# Nanobody swaps against a Clostridium RelE-family toxin

The target was the RelE-family toxin component of a Clostridium toxin-antitoxin system, or possibly one domain of it.

Target sequence: MDIGYSDKKVQKICENKKEAIKKLGQDVALKMFQRLQWIAKAPNLDFFNTSYKFLRLHKLSGNYDGMYALDINKQYRLIFYPCNEEGEPDTESDFKSISIVTIQEVSKHYE

Starting nanobody, numbered sequentially rather than by an antibody scheme: QVQLQESGGGLVQPGGSLRLSCAASGTGYILEVMGWYRQAPGKERELVASIFSDGVTFYAESVEGRFTISRDNVKNTLYLQMNSLKPEDTAMYYCRDFMSGSWGQGTQVTVSS

A model of the two together, with the target as the first chain:
């Protein structure tokens, strides 16, 4: 899949090991990079509903309406928009047709 | 029609090692993602490890550092090296091709003193 970023701050965290470790700690940063690698190699978003179910792909609501999450660990998640072929947010299409995601945030769950 | 054949299961003492193999056939191309699952009696089938055709891997926390997944793309064969085996590793082990959803028949691993 193709991976985009919502802004340059998010992109720096997701693409720079030193920045990721600084913001997230080593364990979360390494797991985040692993998830990003899996996303990059997956053929479409449905892979996480059928094959890598342990990442618990799920839709968000409220302030994150239209976004989805994948688990990094028990405390952190990767939040993103599914996108159409034109790179625009798309919450209505089948996941088998979603081959582009835009990373919005790497954030801690509220308890 | 992807066909998967596991082998290498057996009875082993705690701390011992086994190597599982899965031969894939019925395809003229390299399988993109393959993995090992296990199912203990009374439990759900769980993903143990997986590997992409280029060597990118995942390991469940319960086996990380003890198990090693590998593959031979020329032979279209998947391996699981299991070291430092524990009684909790006792299960039926299944090979899976993730893209087709095909399963092997399973091979039993029993860890008992």
């Amino acid at each position: 899949m193709d991976i985009g970023y919502s802004d340059k701050k998010v992109q720096k965290i997701c693409e720079n090991k030193k920045e990721a470790i600084k913001k997230l700690g080593q364990d979360v940063a390494l797991k985040m990079f692993q998830r990003l690698q899996w996303i990059a190699k997956a053929p479409n978003l449905d892979f996480f509903n059928t094959s890598y179910k342990f990442l618990r792909l799920h839709k968000l609501s409220g302030n994150y309406d239209g976004m989805y999450a994948l688990d990094i660990n028990k405390q952190y998640r990767l939040i993103f928009y599914p996108c159409n072929e034109e790179g625009e947010p798309d919450t209505e299409s089948d996941f088998k047709s979603i081959s582009i995601v835009t990373i919005q945030e790497v954030s801690k769950h509220y308890e | 029609q992807v066909q998967l054949q596991e082998s290498g299961g057996g009875l082993v003492q705690p701390g011992g090692s086994l190597r599982l193999s899965c031969a894939a056939s019925g395809t003229g191309y390299i399988l993109e993602v393959m993995g090992w699952y296990r199912q203990a009696p009374g439990k759900e089938r769980e993903l143990v490890a997986s590997i992409f055709s280029d060597g990118v891997t995942f390991y469940a926390e319960s086996v990380e550092g003890r198990f090693t997944i590998s593959r031979d793309n020329v032979k279209n064969t998947l391996y699981l090296q299991m070291n430092s085996l524990k009684p909790e590793d006792t299960a039926m082990y299944y090979c899976r091709d993730f893209m087709s959803g095909s399963w092997g028949q399973g091979t039993q691993v029993t860890v008992s003193s």

All structures and binding effects here were predicted by a model, and experiments might show otherwise.

## The CDR2 edge

The first mutant carried T57D, at a CDR2 threonine that only grazed target Q34 and W38. The modelled interaction got stronger, and the mutant became the baseline. The aspartate brushed the same residues just as lightly, so the contacts did not explain the gain.

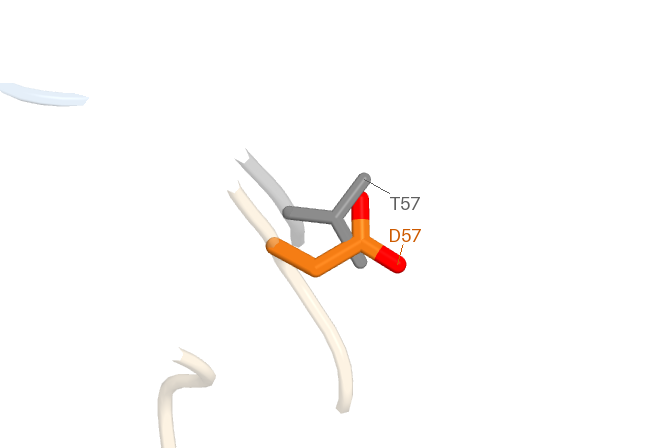
T57D, with no target residue near enough to draw; close-ups show old side chains in gray, new ones in orange and target residues in blue. In every panel, a dashed line is a polar contact in that particular model; the discussion ignores those that don't recur across predictions.

## CDR3 position 98 and the CDR2 face

F58G/F98L replaced two binder phenylalanines: F58 in CDR2 lay against target W38 and F54, and F98 in CDR3 against target F47, S51 and Y52. The modelled interaction became much weaker, and the baseline stayed. The nanobody could not be placed reliably. Losing both rings may have removed too much nonpolar surface, and glycine may have loosened the backbone.

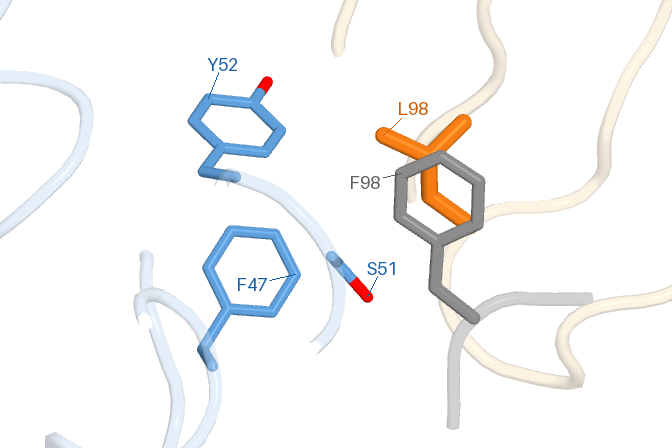
F98L beside target F47, S51 and Y52.

In D54E/F98P, the same F98 changed along with binder D54, which leaned on target K41 and formed a salt bridge with it. Predicted binding fell sharply. No dependable arrangement emerged. Glutamate kept the charge, whereas proline restricts the backbone and may have distorted CDR3, but neither swap was tested alone.

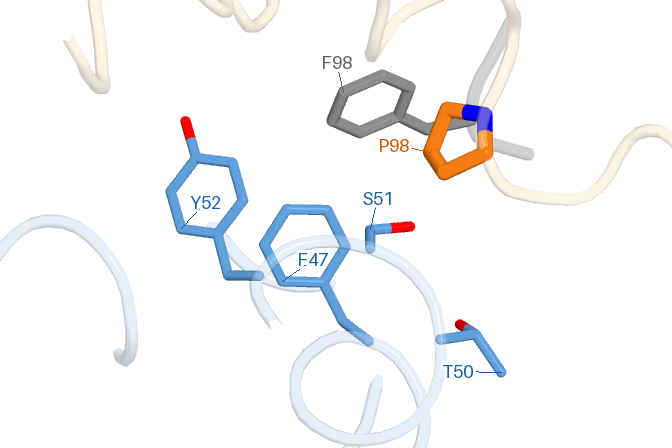
F98P overlaid on the earlier pose, with target F47, T50, S51 and Y52.

S50N/V56N/F98L combined a swap at F98 with two in CDR2. Binder S50 had touched and hydrogen-bonded to target Y52, and binder V56 had rested on target Q37 and K41. The result was a far weaker modelled interaction. The binding geometry was uncertain, though the asparagines may have been too large at 50 or too polar at 56.

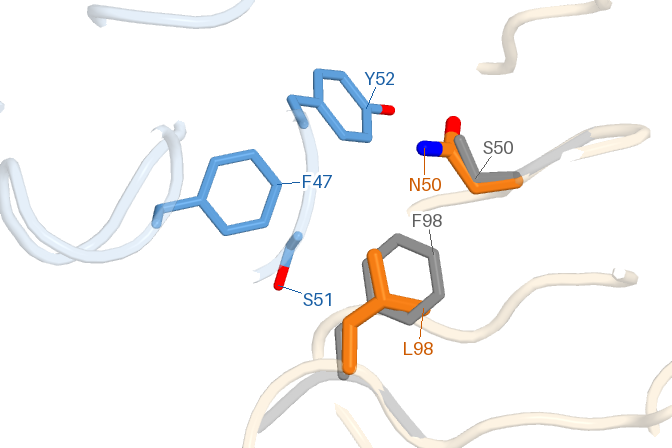
F98L and S50N laid onto the earlier pose, near target F47, S51 and Y52.

F58L/F98Y again altered the binder rings facing target W38 and F54 and target F47, S51 and Y52. The modelled interaction weakened greatly. With no trustworthy placement, it was unclear whether the branched shape of leucine or the added hydroxyl of tyrosine was responsible.

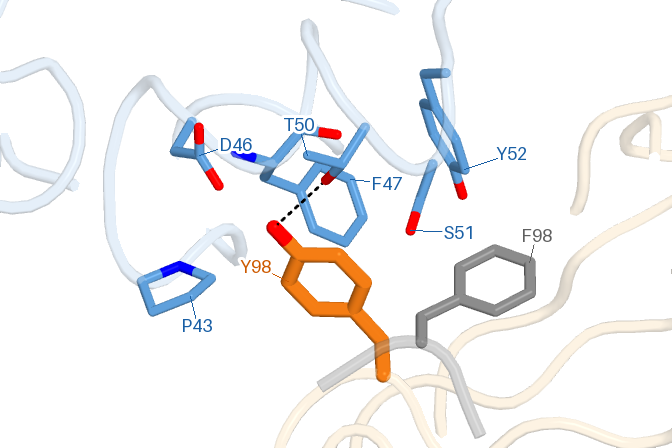
F98Y among target P43, D46, F47, T50, S51 and Y52.

V56L/F98L lengthened the binder valine beside target Q37 and K41 and replaced the ring beside target F47, S51 and Y52. This pair strengthened the modelled interaction and was carried forward. L56 now also reached target W38. L98 gave up target F47 but stayed against S51 and Y52, adding a backbone hydrogen bond to S51, while binder framework residue L47 gained contact with target Y52. The leucines may have let the surfaces settle closer together. F98L was evidently tolerable, which cast suspicion on its earlier partner swaps.

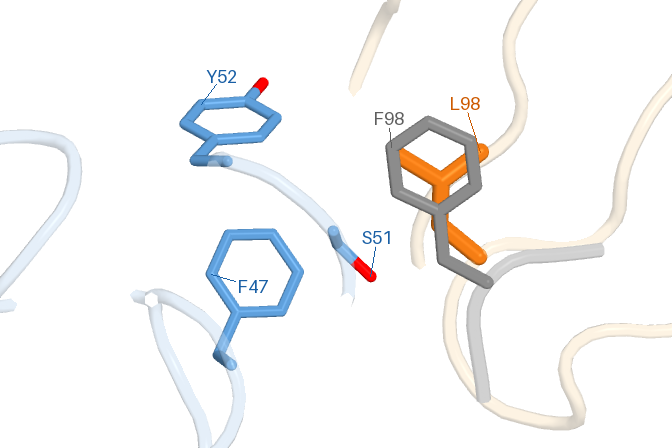
F98L with target F47, S51 and Y52.

## Contacts with the target's aromatic patch

F58Q/M99I changed the binder ring on target W38 and F54, and the CDR3 methionine on target P43. Binding was predicted to be much weaker, and both swaps were dropped. The model found no convincing complex. A polar amide may have suited the aromatic patch poorly, or the shorter isoleucine may have missed target P43.

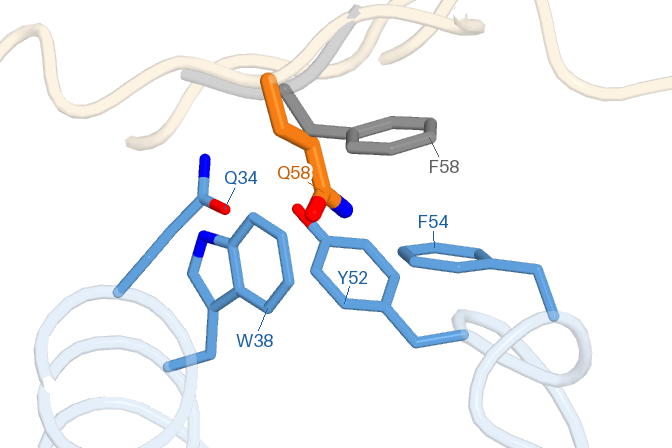
F58Q superimposed on the earlier pose, with target Q34, W38, Y52 and F54.

The single swap F52W enlarged a CDR2 ring that sat against target K41 and F47. It left the modelled interaction far weaker. No reliable contacts could be read, but the larger ring plausibly could not be accommodated with the rest of this baseline's CDR2.

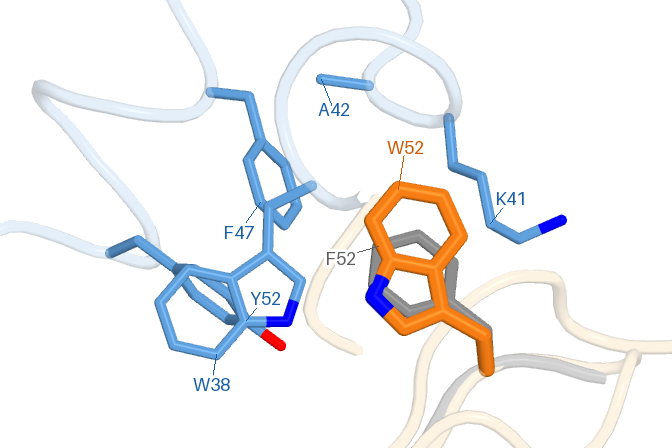
F52W laid onto the earlier pose, among target W38, K41, A42, F47 and Y52.

D54E/R96K/L98I altered the binder's salt bridge to target K41, an arginine that skimmed target T50, and the leucine on target S51 and Y52. A large loss in predicted binding followed. The nanobody's position was unresolved. Each swap preserved charge or nonpolar character, which suggested that length or shape mattered at one or more of these sites.

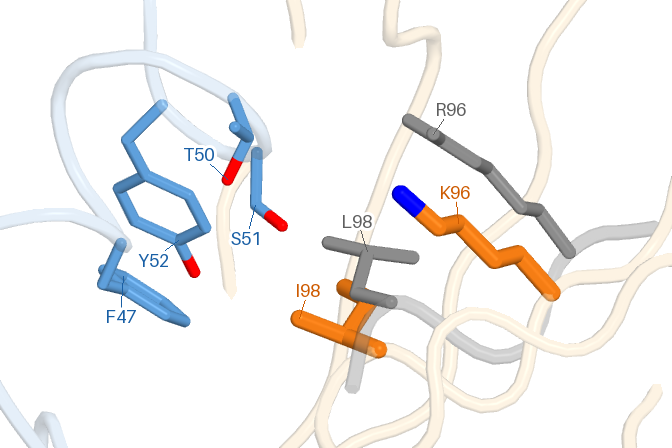
L98I and R96K near target F47, T50, S51 and Y52.

F58Y added only a hydroxyl to the binder ring against target W38 and F54. The modelled interaction got much weaker. The mutant had no well-defined placement, perhaps because the site offered neither room nor a hydrogen-bond partner for the hydroxyl.

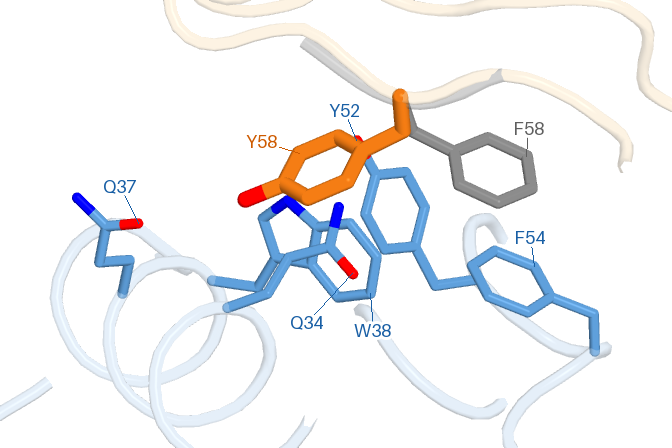
F58Y overlaid on the earlier pose, with target Q34, Q37, W38, Y52 and F54.

L98I was then made alone, at the binder leucine that contacted target S51 and Y52 and bonded to S51 through its backbone. Predicted binding dropped steeply. The isoleucine touched target F47 but lost the S51 and Y52 contacts, including the hydrogen bond. Branching next to the backbone probably kept CDR3 from lying as it had, and this swap could have accounted for the loss in D54E/R96K/L98I.

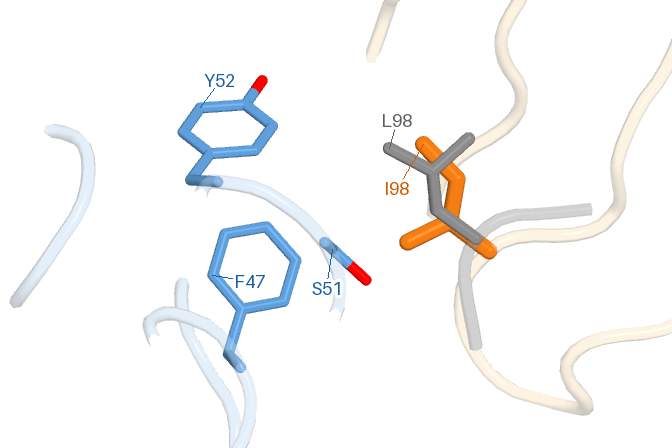
L98I beside target F47, S51 and Y52.

V33R/F52Y/F58M changed a CDR1 valine on target F47, together with the CDR2 rings on target K41 and F47 and on target W38 and F54. The modelled interaction was far weaker than the baseline's. No credible pose remained. A long, charged arginine in a small nonpolar site was one possible cause, though the swaps could not be separated.

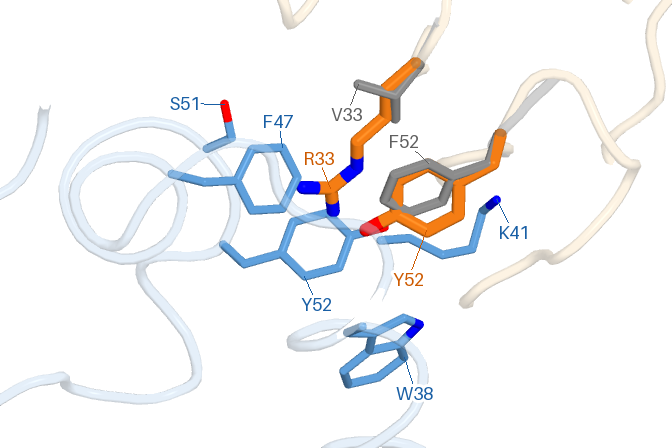
F52Y and V33R placed on the earlier pose, with target W38, K41, F47, S51 and Y52.

## CDR2 along target W38 and K41

D57I/F58A replaced the binder aspartate that grazed target Q34 and W38, and the ring on target W38 and F54. The modelled interaction grew stronger, making this the baseline. I57 formed a backbone hydrogen bond to target W38, and A58 nestled against target W38 and Y52. Binder framework residue Y37 gained a hydrogen bond to the backbone of target S51, and binder L98 reached target F47. Alanine may have allowed a closer approach than larger side chains without the flexibility of glycine, although its effect was not isolated from that of D57I.

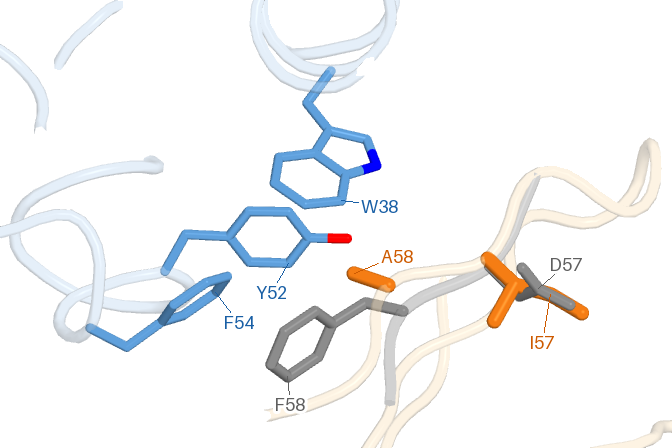
F58A and D57I with target W38, Y52 and F54.

F52W/I57T enlarged the binder ring that by now rested only on target K41, and restored threonine where the binder backbone bonded to target W38. Predicted binding strengthened, and both swaps were kept. W52 lay against target K41 and F47 and hydrogen-bonded to target Y52, while T57 retained the backbone bond. This design differed from the earlier F52W mutant only at 57 and 58, so those residues apparently decided whether tryptophan fitted, perhaps through space freed by A58.

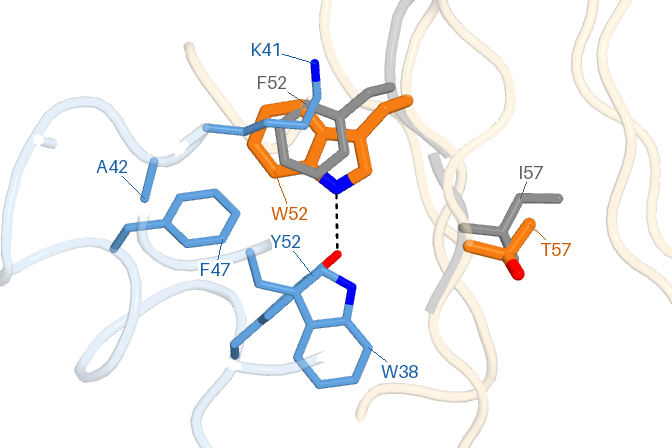
F52W and I57T among target W38, K41, A42, F47 and Y52.

D54L/T57S changed the binder's salt-bridge partner for target K41 and the threonine whose backbone bonded to target W38. The modelled interaction weakened severely. The complex could not be predicted with confidence. Leucine cannot pair with the charge of lysine, a likely cause, though serine may have contributed.

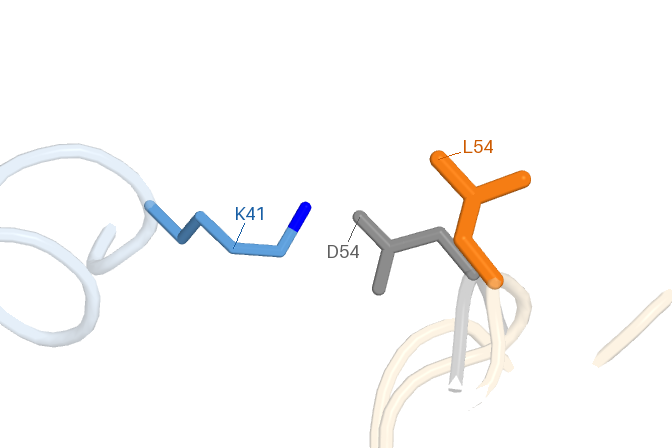
D54L laid onto the earlier pose, beside target K41.

W52D/T57L swapped that same threonine and the binder tryptophan touching target K41, F47 and Y52. Much weaker predicted binding resulted. There was no dependable pose to inspect, but a small, charged aspartate was unlikely to replace the broad surface of the indole ring.

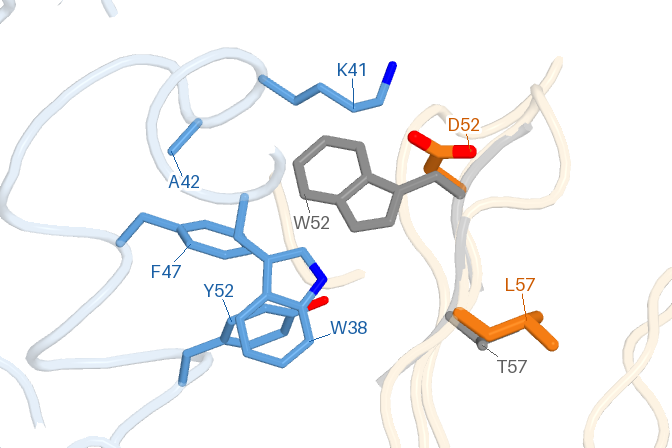
W52D and T57L overlaid on the earlier pose, with target W38, K41, A42, F47 and Y52.

## CDR1 and the rim near target K41

G28S/Y29S/S53T changed two CDR1 residues and one in CDR2, none in steady contact with the target. The modelled interaction got stronger, and all three swaps joined the baseline. The new residues made no lasting contact either, so the interface did not explain the result. An indirect effect on loop shape was possible.

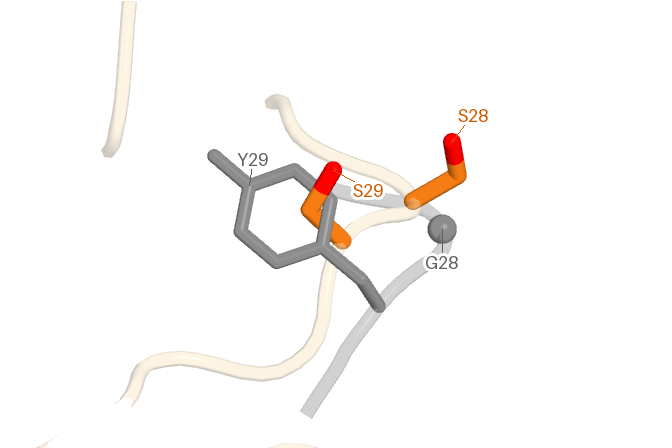
G28S and Y29S, with no target residue close enough to draw.

E32Q/D54Y replaced two binder acids: E32 in CDR1 brushed target K41, and D54 formed the salt bridge with it. Predicted binding became far weaker, so the baseline stood. Q32 had no persistent contact, and Y54 only skimmed the lysine. Removing negative charge around target K41 was the likely reason.

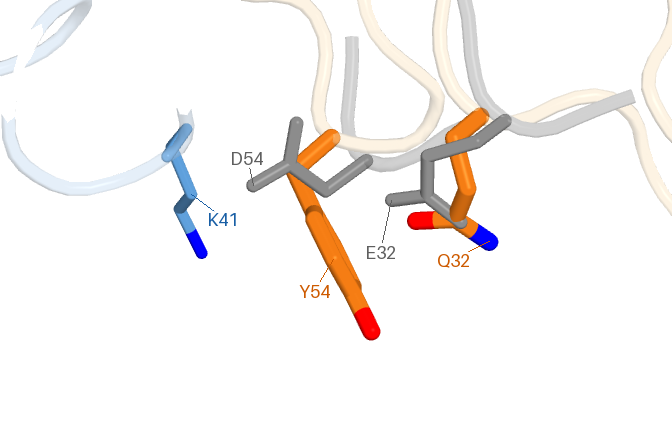
D54Y and E32Q near target K41.

D54Y/L98N changed the same aspartate and the binder leucine that lay on target F47, S51 and Y52 with a backbone bond to S51. The modelled interaction was greatly weakened. Y54 rested on target K41 without a salt bridge, and N98 touched and hydrogen-bonded to target S51 but lost F47 and Y52. Binder R96 gained a hydrogen bond to target S51, while binder L56 lost target K41 and binder T57 lost its bond to target W38. The new polar contacts apparently could not repay the lost charge pairing and nonpolar contact.

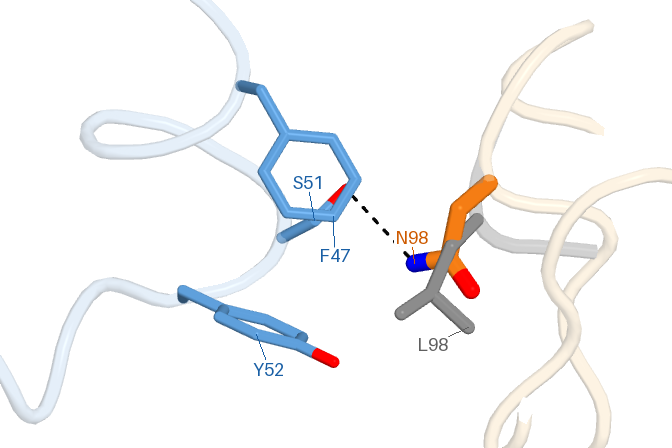
L98N beside target F47, S51 and Y52.

## The whole interface

The best design was the baseline reached with G28S/Y29S/S53T. It carried G28S/Y29S/F52W/S53T/V56L/F58A/F98L relative to the start, with position 57 back at threonine. Its interface was predicted with confidence, and its modelled interaction was far stronger than the starting nanobody's.

Final sequence: QVQLQESGGGLVQPGGSLRLSCAASGTSSILEVMGWYRQAPGKERELVASIWTDGLTAYAESVEGRFTISRDNVKNTLYLQMNSLKPEDTAMYYCRDLMSGSWGQGTQVTVSS

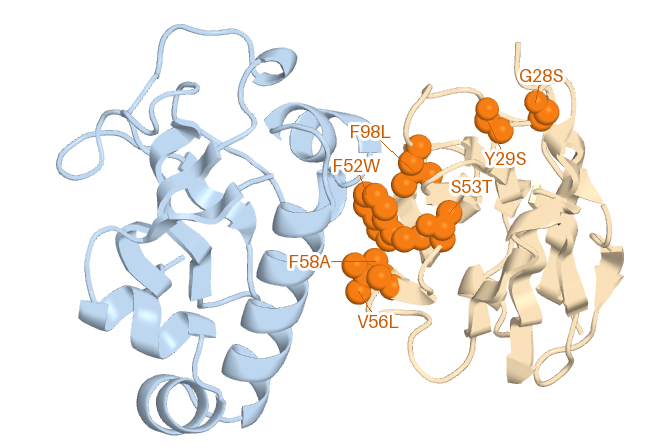
The final complex, with the target in pale blue, the binder in pale orange and side chains that differ from the start as orange spheres.

The predictions favored a binder that covered target W38, F47 and Y52 with closely fitting, largely nonpolar side chains and offered target K41 an aspartate at 54. That meant leucine at binder positions 56 and 98, alanine at 58, and tryptophan at 52, which was favored only alongside T57 and A58. Hydrogen bonds ran from the binder backbone at 57 and 98 to target W38 and S51, from binder S50 and W52 to target Y52, and from binder Y37 and R96 to the target backbone. Binder V33, L47 and M99 completed the nonpolar contact.

The predictions disfavored isoleucine at binder position 98 and tyrosine at 58, each tested alone. Every mutant that replaced binder D54 also fared much worse, though always with other swaps present. Chemical similarity was a poor guide on this surface, where the favored side chain depended on its shape and on its neighbors.